# Side-chain swaps in a minibinder against a Treponema DUF2786 domain-containing protein

Target: MKDESATENLESVKRRVKKLLALSKSPCEAEAESAMRKANELMAAYKISQKEILDFISKSVKGTKRVSRWRTILANAVENVYATCHYRTPDGKVIFYGEELDVFMATEMYTYLCKTIDRMAKQNIRKNAKYKYRQSYRTGIADQLWRRMFHLGWNCSWRNPEELDAQKKAVQEFVNTMVKLETQPMKKKAENSTAYNRGRIDADGVSLARQMTGSGTRRIGDW

Starting minibinder: SLLDKVADVTFEYQMNGGAKGSTPEQKASFIKKARKVLKEARKKGEKEAYDYVLRLLKKLLEN

A model of the two together, with the target as the first chain:
């Protein structure tokens, strides 16, 4: 409304926008959509860019000393939906960078998906299956989850793909000023095609939305 | 589908390590596939997909 901008200082409005953007990550889809609309209205009304309200943090997730292809795929998969970047430390931790809520959500999803893949492998593979079979199964799951999350990020009602890409670019630029990163290419390994294809099929049964909302009402409906 | 093809080139870009991690052979392969996706997106009038893949291609070529 007209006079709220005239009587409120810019920093107060920025704090309100930050709260609304945090609420836009709510599991309740109606609440999240309403919060995003209001945040966008305020940013337009006060000519606030997203760069002016970004607070970038980091959060670490315990990993393994050996970098596995399927874990790398999952770290990239969560970045299809959340505007985060990740890197690995020499001691095996995975570090996510981004806005506080994005980092929280990305680390929770990454952890959930890692645990889910481990559980599926225990349930769906014989204990004496060869290593190549076991890893190909996990890679198949990860590949399919990456693709499902890419589609979610592309069609997300609360964040479009252009906005997501721009926010990830901003995070990456920030990280590049703070940390020296080296690219380490993943070694390409031959897959067991049967295991890989089974993993892709089984991945379609993984709940992305239910896990984000727990056992209650679906809150983030685009995923 | 077109979005599946966009996903495929995005995945390839990421798994190669982006522009910094891509070998000359990987860059050539990506460029070939990305150009096919750009052509299809233009033919179908899919501006968002076209712009997205074009940004990936530009990122690859800047490095």
């Amino acid at each position: 409304m007209k006079d709220e901008s005239a009587t409120e200082n810019l920093e107060s409005v920025k704090r309100r926008v930050k709260k609304l953007l945090a609420l836009s990550k709510s599991p309740c889809e109606a609440e999240a959509e309403s919060a995003m609309r209001k945040a966008n209205e305020l940013m337009a009304a006060y000519k606030i860019s997203q760069k002016e309200i970004l607070d970038f943090i980091s959060k670490s997730v315990k990993g393994t000393k050996r970098v596995s292809r399927w874990r790398t795929i999952l770290a990239n998969a969560v970045e299809n939906v959340y505007a985060t970047c990740h890197y690995r430390t020499p001691d095996g931790k995975v570090i996510f960078y981004g806005e506080e809520l994005d980092v929280f959500m990305a680390t929770e999803m990454y952890t959930y998906l890692c645990k889910t893949i481990d559980r599926m492998a225990k349930q769906n593979i014989r204990k004496n299956a060869k290593y190549k079979y076991r890893q190909s199964y996990r890679t198949g799951i990860a590949d399919q989850l990456w693709r499902r999350m890419f589609h979610l990020g592309w069609n997300c009602s609360w964040r479009n793909p252009e906005e997501l890409d721009a926010q990830k670019k901003a995070v990456q630029e920030f990280v590049n000023t703070m940390v020296k990163l080296e690219t380490q290419p993943m070694k390409k390994k031959a897959e067991n095609s049967t295991a890989y294809n089974r993993g892709r099929i089984d991945a379609d049964g993984v709940s992305l939305a239910r896990q984000m909302t727990g056992s209650g009402t679906r809150r983030i409906g685009d995923w | 589908s077109l979005l599946d093809k966009v996903a495929d080139v995005t995945f390839e870009y990421q798994m190669n390590g982006g522009a910094k991690g891509s070998t000359p052979e990987q860059k050539a392969s990506f460029i070939k596939k990305a150009r096919k996706v750009l052509k299809e997106a233009r033919k179908k009038g899919e501006k968002e997909a076209y712009d997205y893949v074009l940004r990936l291609l530009k990122k690859l070529l800047e490095n």

Every structure and binding change described here is predicted by a computer model rather than measured.

## Val6Ala, Gly21Ala and Arg55Gln

What Val6Ala, Gly21Ala and Arg55Gln do to predicted binding, relative to the parent (the best design so far), is reduce it. In the parent, Val6 in helix 1 rests against target Phe150 and Trp154, loop residue Gly21 grazes target Thr183 and Pro185, and Arg55 in helix 3 forms a salt bridge with target Asp165. The variant cannot be placed reliably, so lost packing and charge pairing are only plausible causes.

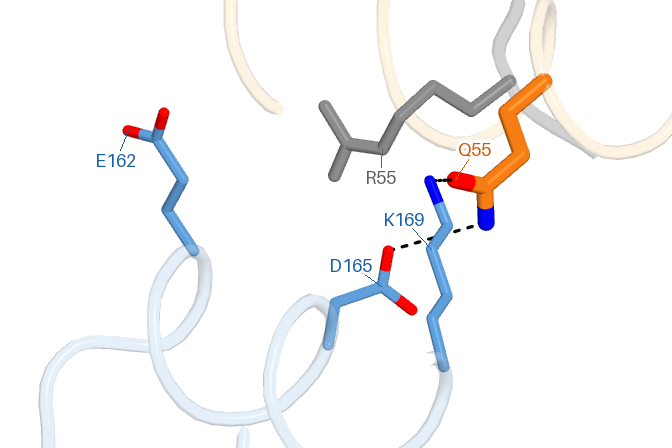
Arg55Gln beside target Glu162, Asp165 and Lys169, with the old side chain gray, the new one orange and target residues blue. Each close-up shows one of several predicted models, with close polar atoms joined by dashes; the text goes by what most predictions agree on, which may be fewer bonds.

## Ala49Val

By the model's reckoning, the Ala49Val variant is a weaker binder than the parent. Binder Ala49, in helix 3, just reaches target Trp154. A branched side chain may crowd this spot, though no dependable structure confirms it.

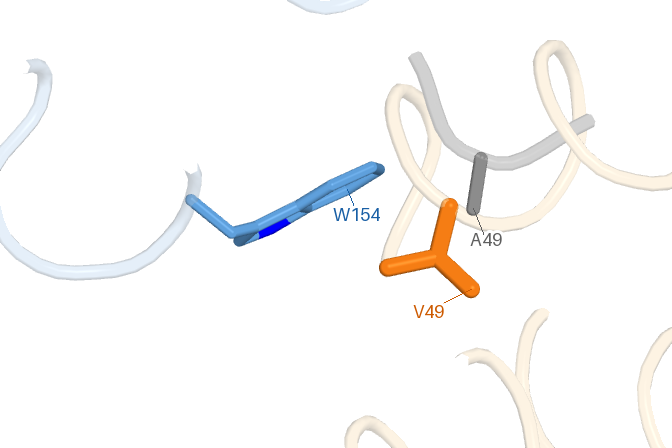
Ala49Val beside target Trp154.

## Lys59Arg

For Lys59Arg, predicted affinity is higher than the parent's. This helix 3 position keeps its salt bridge to target Asp165, although arginine also approaches the like-charged target Lys169. Its broad guanidinium group may engage the carboxylate better. This variant becomes the parent.

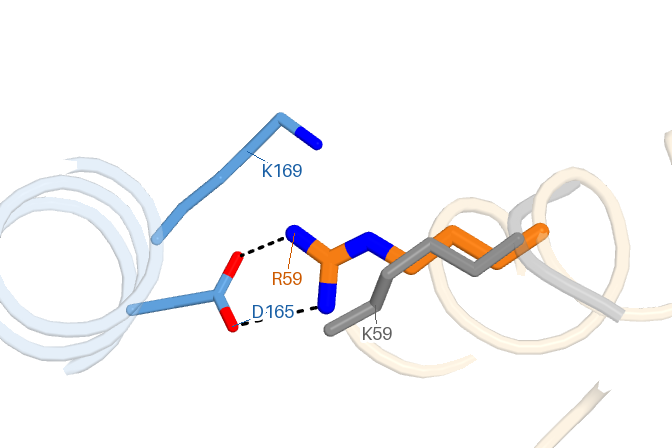
Lys59Arg with target Asp165 and Lys169.

## Ala7Asp

Ala7Asp, compared with the parent, produces much looser predicted binding. Binder Ala7, in helix 1, nestles against target Trp146 and Phe150. The variant has no reliable placement, probably because burying a charge against aromatic rings is costly.

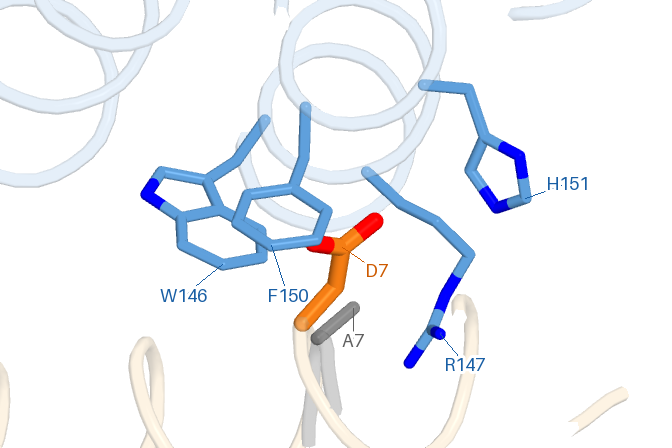
Ala7Asp laid onto the parent's pose, with target Trp146, Arg147, Phe150 and His151.

## Phe11Ile

With Phe11Ile, the binder is expected to bind more weakly than the parent. Its helix 1 phenylalanine touches target Ile73 and Trp146, whereas isoleucine reaches only Trp146. Binder Met15 gains contact with target Arg69, which apparently cannot make up for the ring.

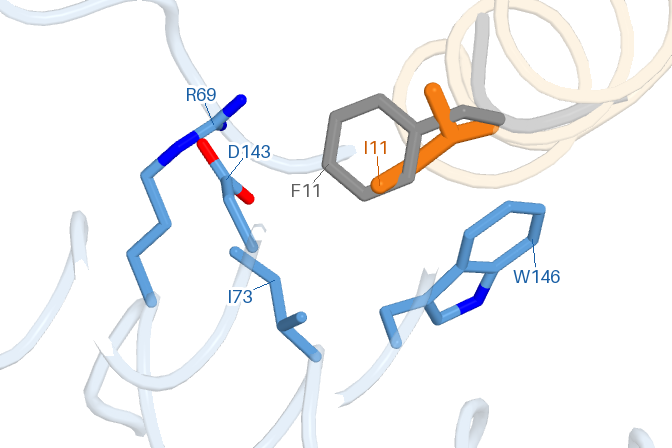
Phe11Ile among target Arg69, Ile73, Asp143 and Trp146.

## Ala49Ile

Modelled binding strength for Ala49Ile seems far lower than for the parent. No trustworthy complex emerges, but isoleucine is larger than valine and fares worse, suggesting little room beside target Trp154.

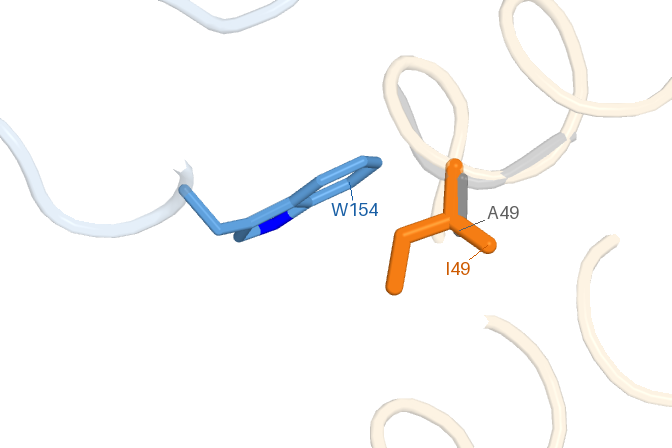
Ala49Ile laid onto the parent's pose, beside target Trp154.

## Asp8Asn, Tyr52Arg and Arg59Ser

Together, Asp8Asn, Tyr52Arg and Arg59Ser sharply reduce predicted binding relative to the parent. Binder position 8 trades its salt bridge with target Arg147 for a hydrogen bond, and binder Asp4 loses hold of that arginine. The new Arg52 keeps target Trp154 and pairs with target Asp165 but gives up target Phe150, while binder Ser59 makes no lasting contact. The added salt bridge seems insufficient to offset these losses.

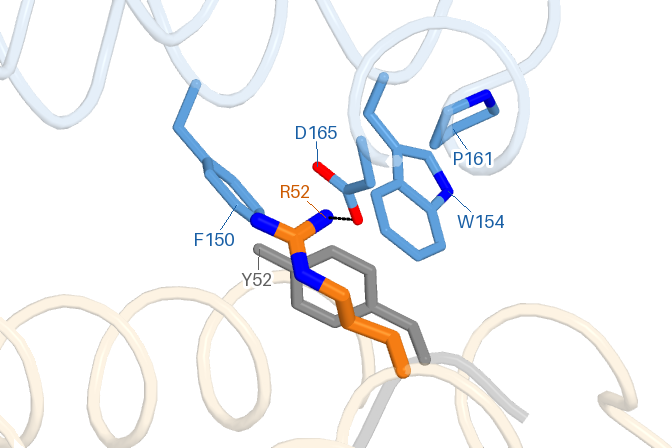
Tyr52Arg with target Phe150, Trp154, Pro161 and Asp165.

## Phe11Gln, Glu25Ala and Lys39Ala

The model rates the Phe11Gln, Glu25Ala and Lys39Ala variant a weaker binder than the parent. Its Gln11 stays against target Trp146 and hydrogen-bonds to target Asp143 but loses target Ile73, while its Met15 picks up target Arg69 and Thr72. The other swaps lie in helix 2, without steady target contacts. The missing ring is a likely cause, though indirect effects from helix 2 remain possible.

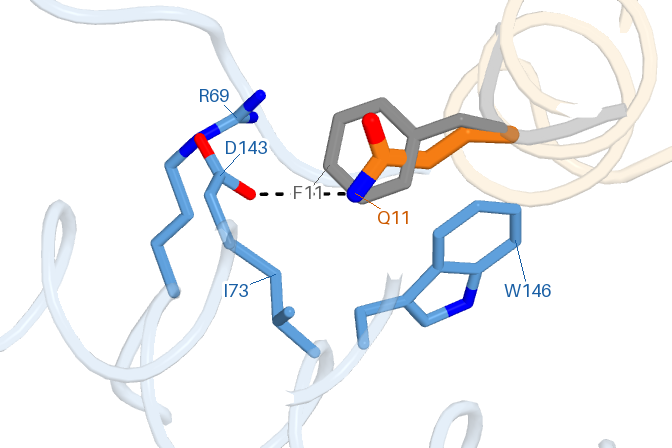
Phe11Gln among target Arg69, Ile73, Asp143 and Trp146.

## Arg59His

For Arg59His, computed affinity is far below the parent's. Histidine, shorter and mostly neutral, loses the salt bridge to target Asp165. Binder Asp4 also releases target Arg147, and closer packing of binder Ala49 on target Trp154 apparently cannot compensate.

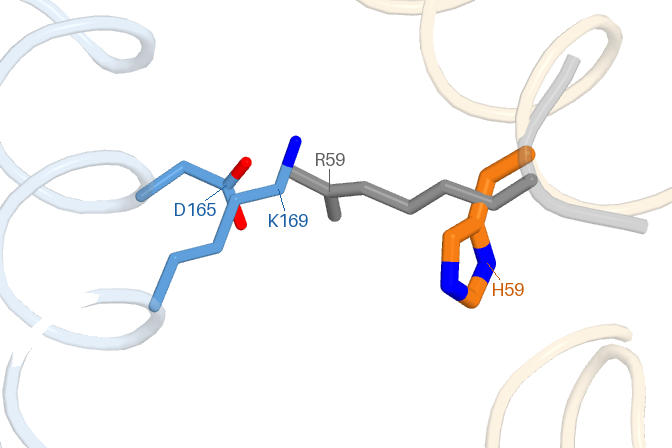
Arg59His with target Asp165 and Lys169.

## Tyr13Phe, Asn16Ala and Arg59Lys

Tyr13Phe, Asn16Ala and Arg59Lys produce looser predicted binding than the parent's. In binder helix 1, position 13 has no steady target contact either way, and position 16 loses a glancing touch on target Pro185. Binder Lys59 fails to hold target Asp165 here, and binder Asp4 loses target Arg147. This fits the earlier preference for arginine at 59, although the other swaps may contribute.

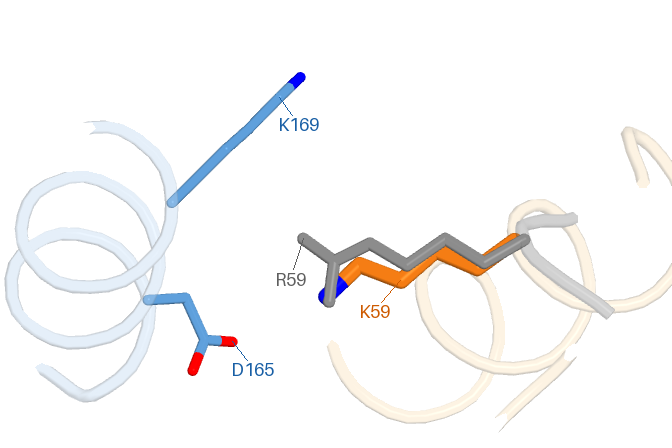
Arg59Lys with target Asp165 and Lys169.

## Asp8Val, Asn16Phe and Glu48Met

With Asp8Val, Asn16Phe and Glu48Met, the binder is predicted to bind far more weakly than the parent. It also docks differently: its residue 8 leaves target Arg147 for Met212, its residue 48 leaves target Pro161 to brush Glu100, and its Phe16 finds no steady partner. Losing the Asp8 salt bridge may help unseat it, but the swaps cannot be separated.

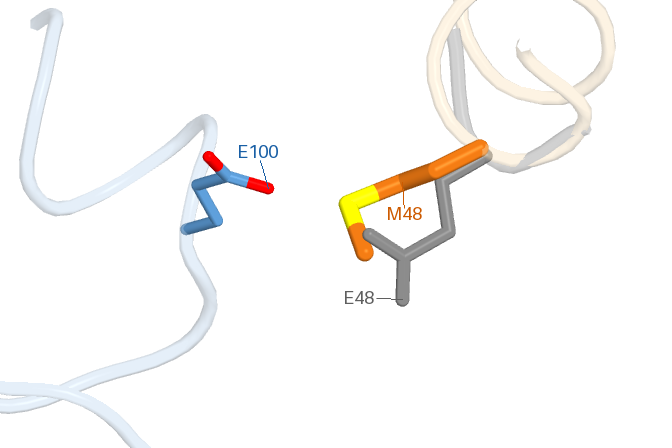
Glu48Met near target Glu100, with the parent laid onto the new pose.

## Lys20Glu

Predicted binding strength for Lys20Glu seems level with the parent, which is retained. Either residue in this binder loop only skims target Thr183, which may explain why reversing the charge matters so little.

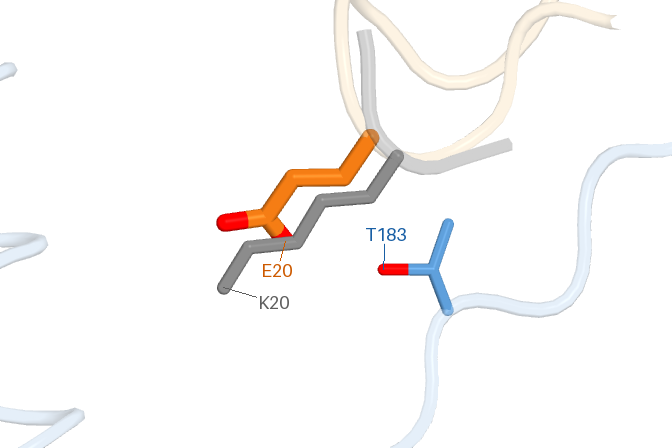
Lys20Glu beside target Thr183.

## Phe11Tyr, Lys20Arg and Arg55His

What Phe11Tyr, Lys20Arg and Arg55His do to predicted binding is improve it over the parent. Binder Tyr11 keeps a ring against target Trp146 and adds a hydrogen bond to target Asp143. Binder Arg20 hydrogen-bonds to the backbone of target Leu181. Binder His55 exchanges the salt bridge to target Asp165 for a hydrogen bond and lies against target Glu162, Asp165 and Ala166.

Elsewhere in the binder, Gln14 gains a hydrogen bond to target Asn80, Ala49 settles against target Trp154, and Tyr52 trades target Phe150 for Pro161. No swap can claim the gain alone, and all three pass into the new parent.

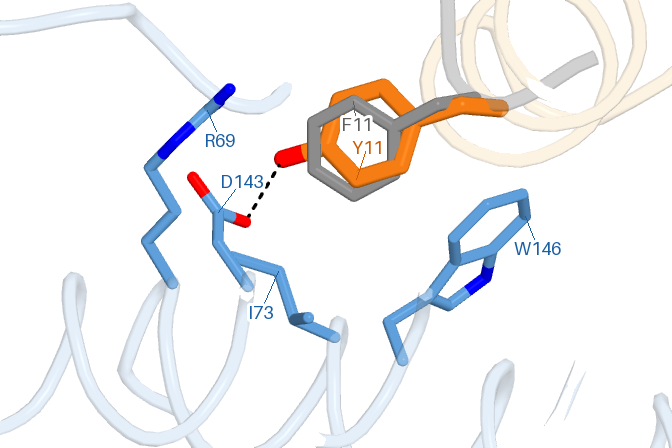
Phe11Tyr among target Arg69, Ile73, Asp143 and Trp146.

## Asp51Ala

By the model's reckoning, Asp51Ala makes a stronger binder than the parent. Binder Asp51, in helix 3, holds a negative charge near target Glu162. Alanine hardly touches that glutamate, so the gain probably comes from relieving repulsion. The swap is carried forward.

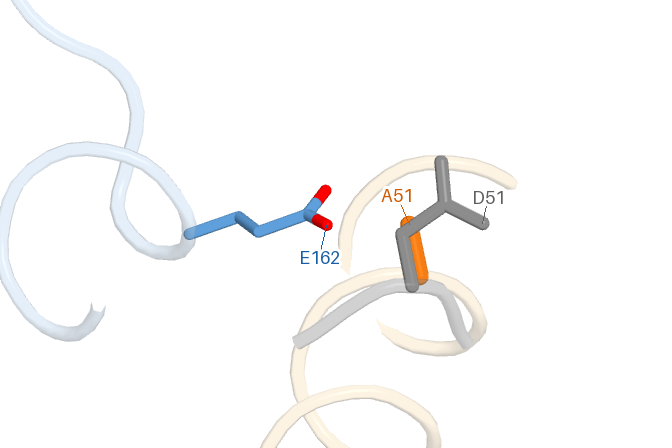
Asp51Ala beside target Glu162.

## Gln14His

For Gln14His, predicted affinity is far lower than the parent's. From helix 1, binder Gln14 hydrogen-bonds to target Asn80 and Trp146, whereas histidine merely brushes target Asn76 and Asp165. Binder Met15 also shifts from target Arg69 and Thr72 to Asn76. The rigid ring probably cannot reproduce the amide's bonding geometry.

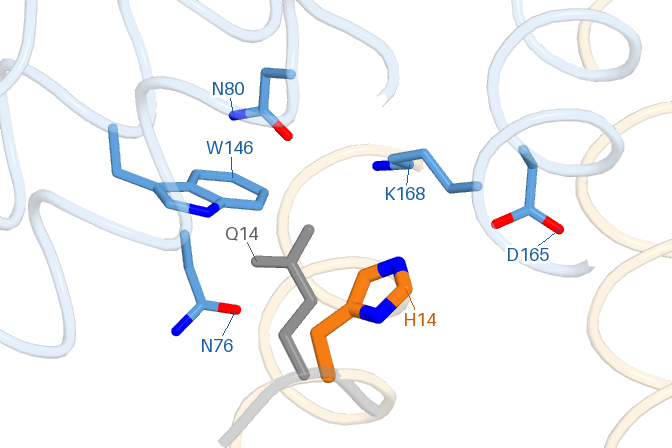
Gln14His with target Asn76, Asn80, Trp146, Asp165 and Lys168.

## His55Arg

His55Arg, compared with the parent, produces looser modelled binding. Arginine restores the salt bridge to target Asp165 but loses histidine's packing on target Glu162 and Ala166. Binder Ala49 and Tyr52 also lose their packing on target Trp154 and Pro161, respectively. This reversal isolates position 55 and suggests that a compact fit outweighs charge there.

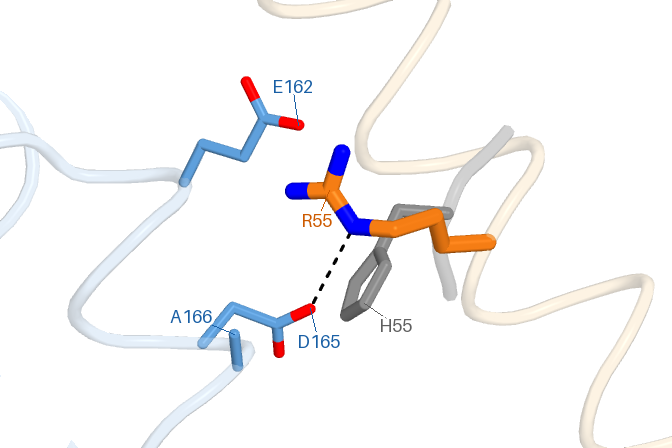
His55Arg with target Glu162, Asp165 and Ala166.

## Glu48Phe

With Glu48Phe, the binder is expected to bind much more weakly than the parent. Its helix 3 glutamate leans on target Pro161, while phenylalanine only grazes target Trp154, and binder His55 loses target Ala166. These modest changes do not fully explain so large a drop.

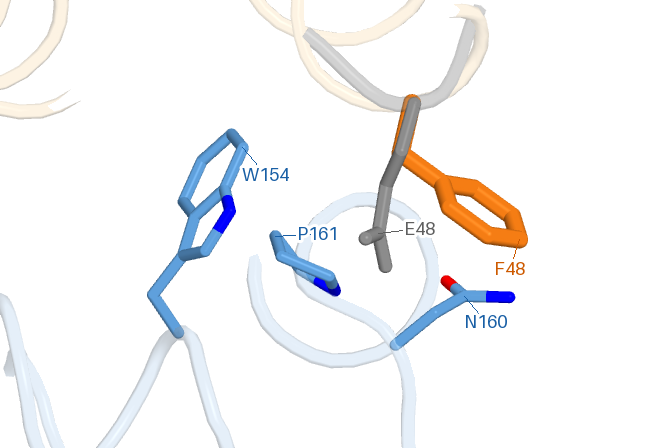
Glu48Phe with target Trp154, Asn160 and Pro161.

## The resulting design

The best design carries Phe11Tyr, Lys20Arg, Asp51Ala, Arg55His and Lys59Arg. Its predicted binding is far better than the starting design's, and its interface is modelled with confidence.

Final sequence: SLLDKVADVTYEYQMNGGARGSTPEQKASFIKKARKVLKEARKKGEKEAYAYVLHLLKRLLEN

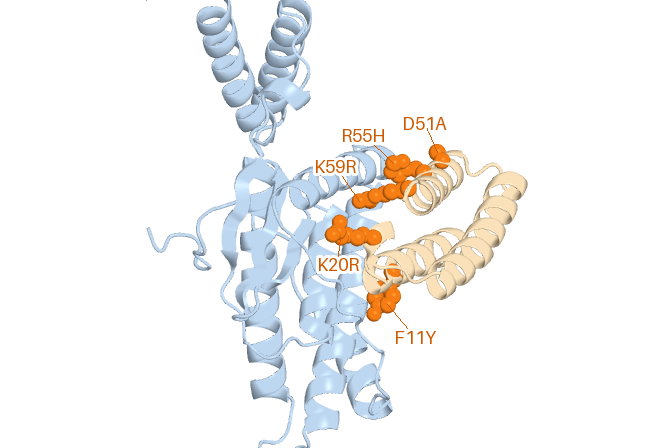
The final complex, with the target pale blue, the binder pale orange and the changed side chains as orange spheres.

## What this target wants from a binder

The predictions favor uncharged packing against target Trp146, Phe150 and Trp154, supplied by binder Leu3, Val6, Ala7, Thr10, Ala49 and Tyr52. In binder helix 1, they also favor acids at 4 and 8 facing target Arg147, an aromatic ring at 11, and glutamine at 14 for target Asn80 and Trp146. Binder Met15 and Arg20 extend this surface. In helix 3, they prefer histidine at 55 and arginine at 59 around target Asp165, with a neutral alanine at 51 beside target Glu162.

In the binder, the predictions argue against an acid at 7 or 51, branched bulk at 49, phenylalanine at 48, and histidine at 14 or 59.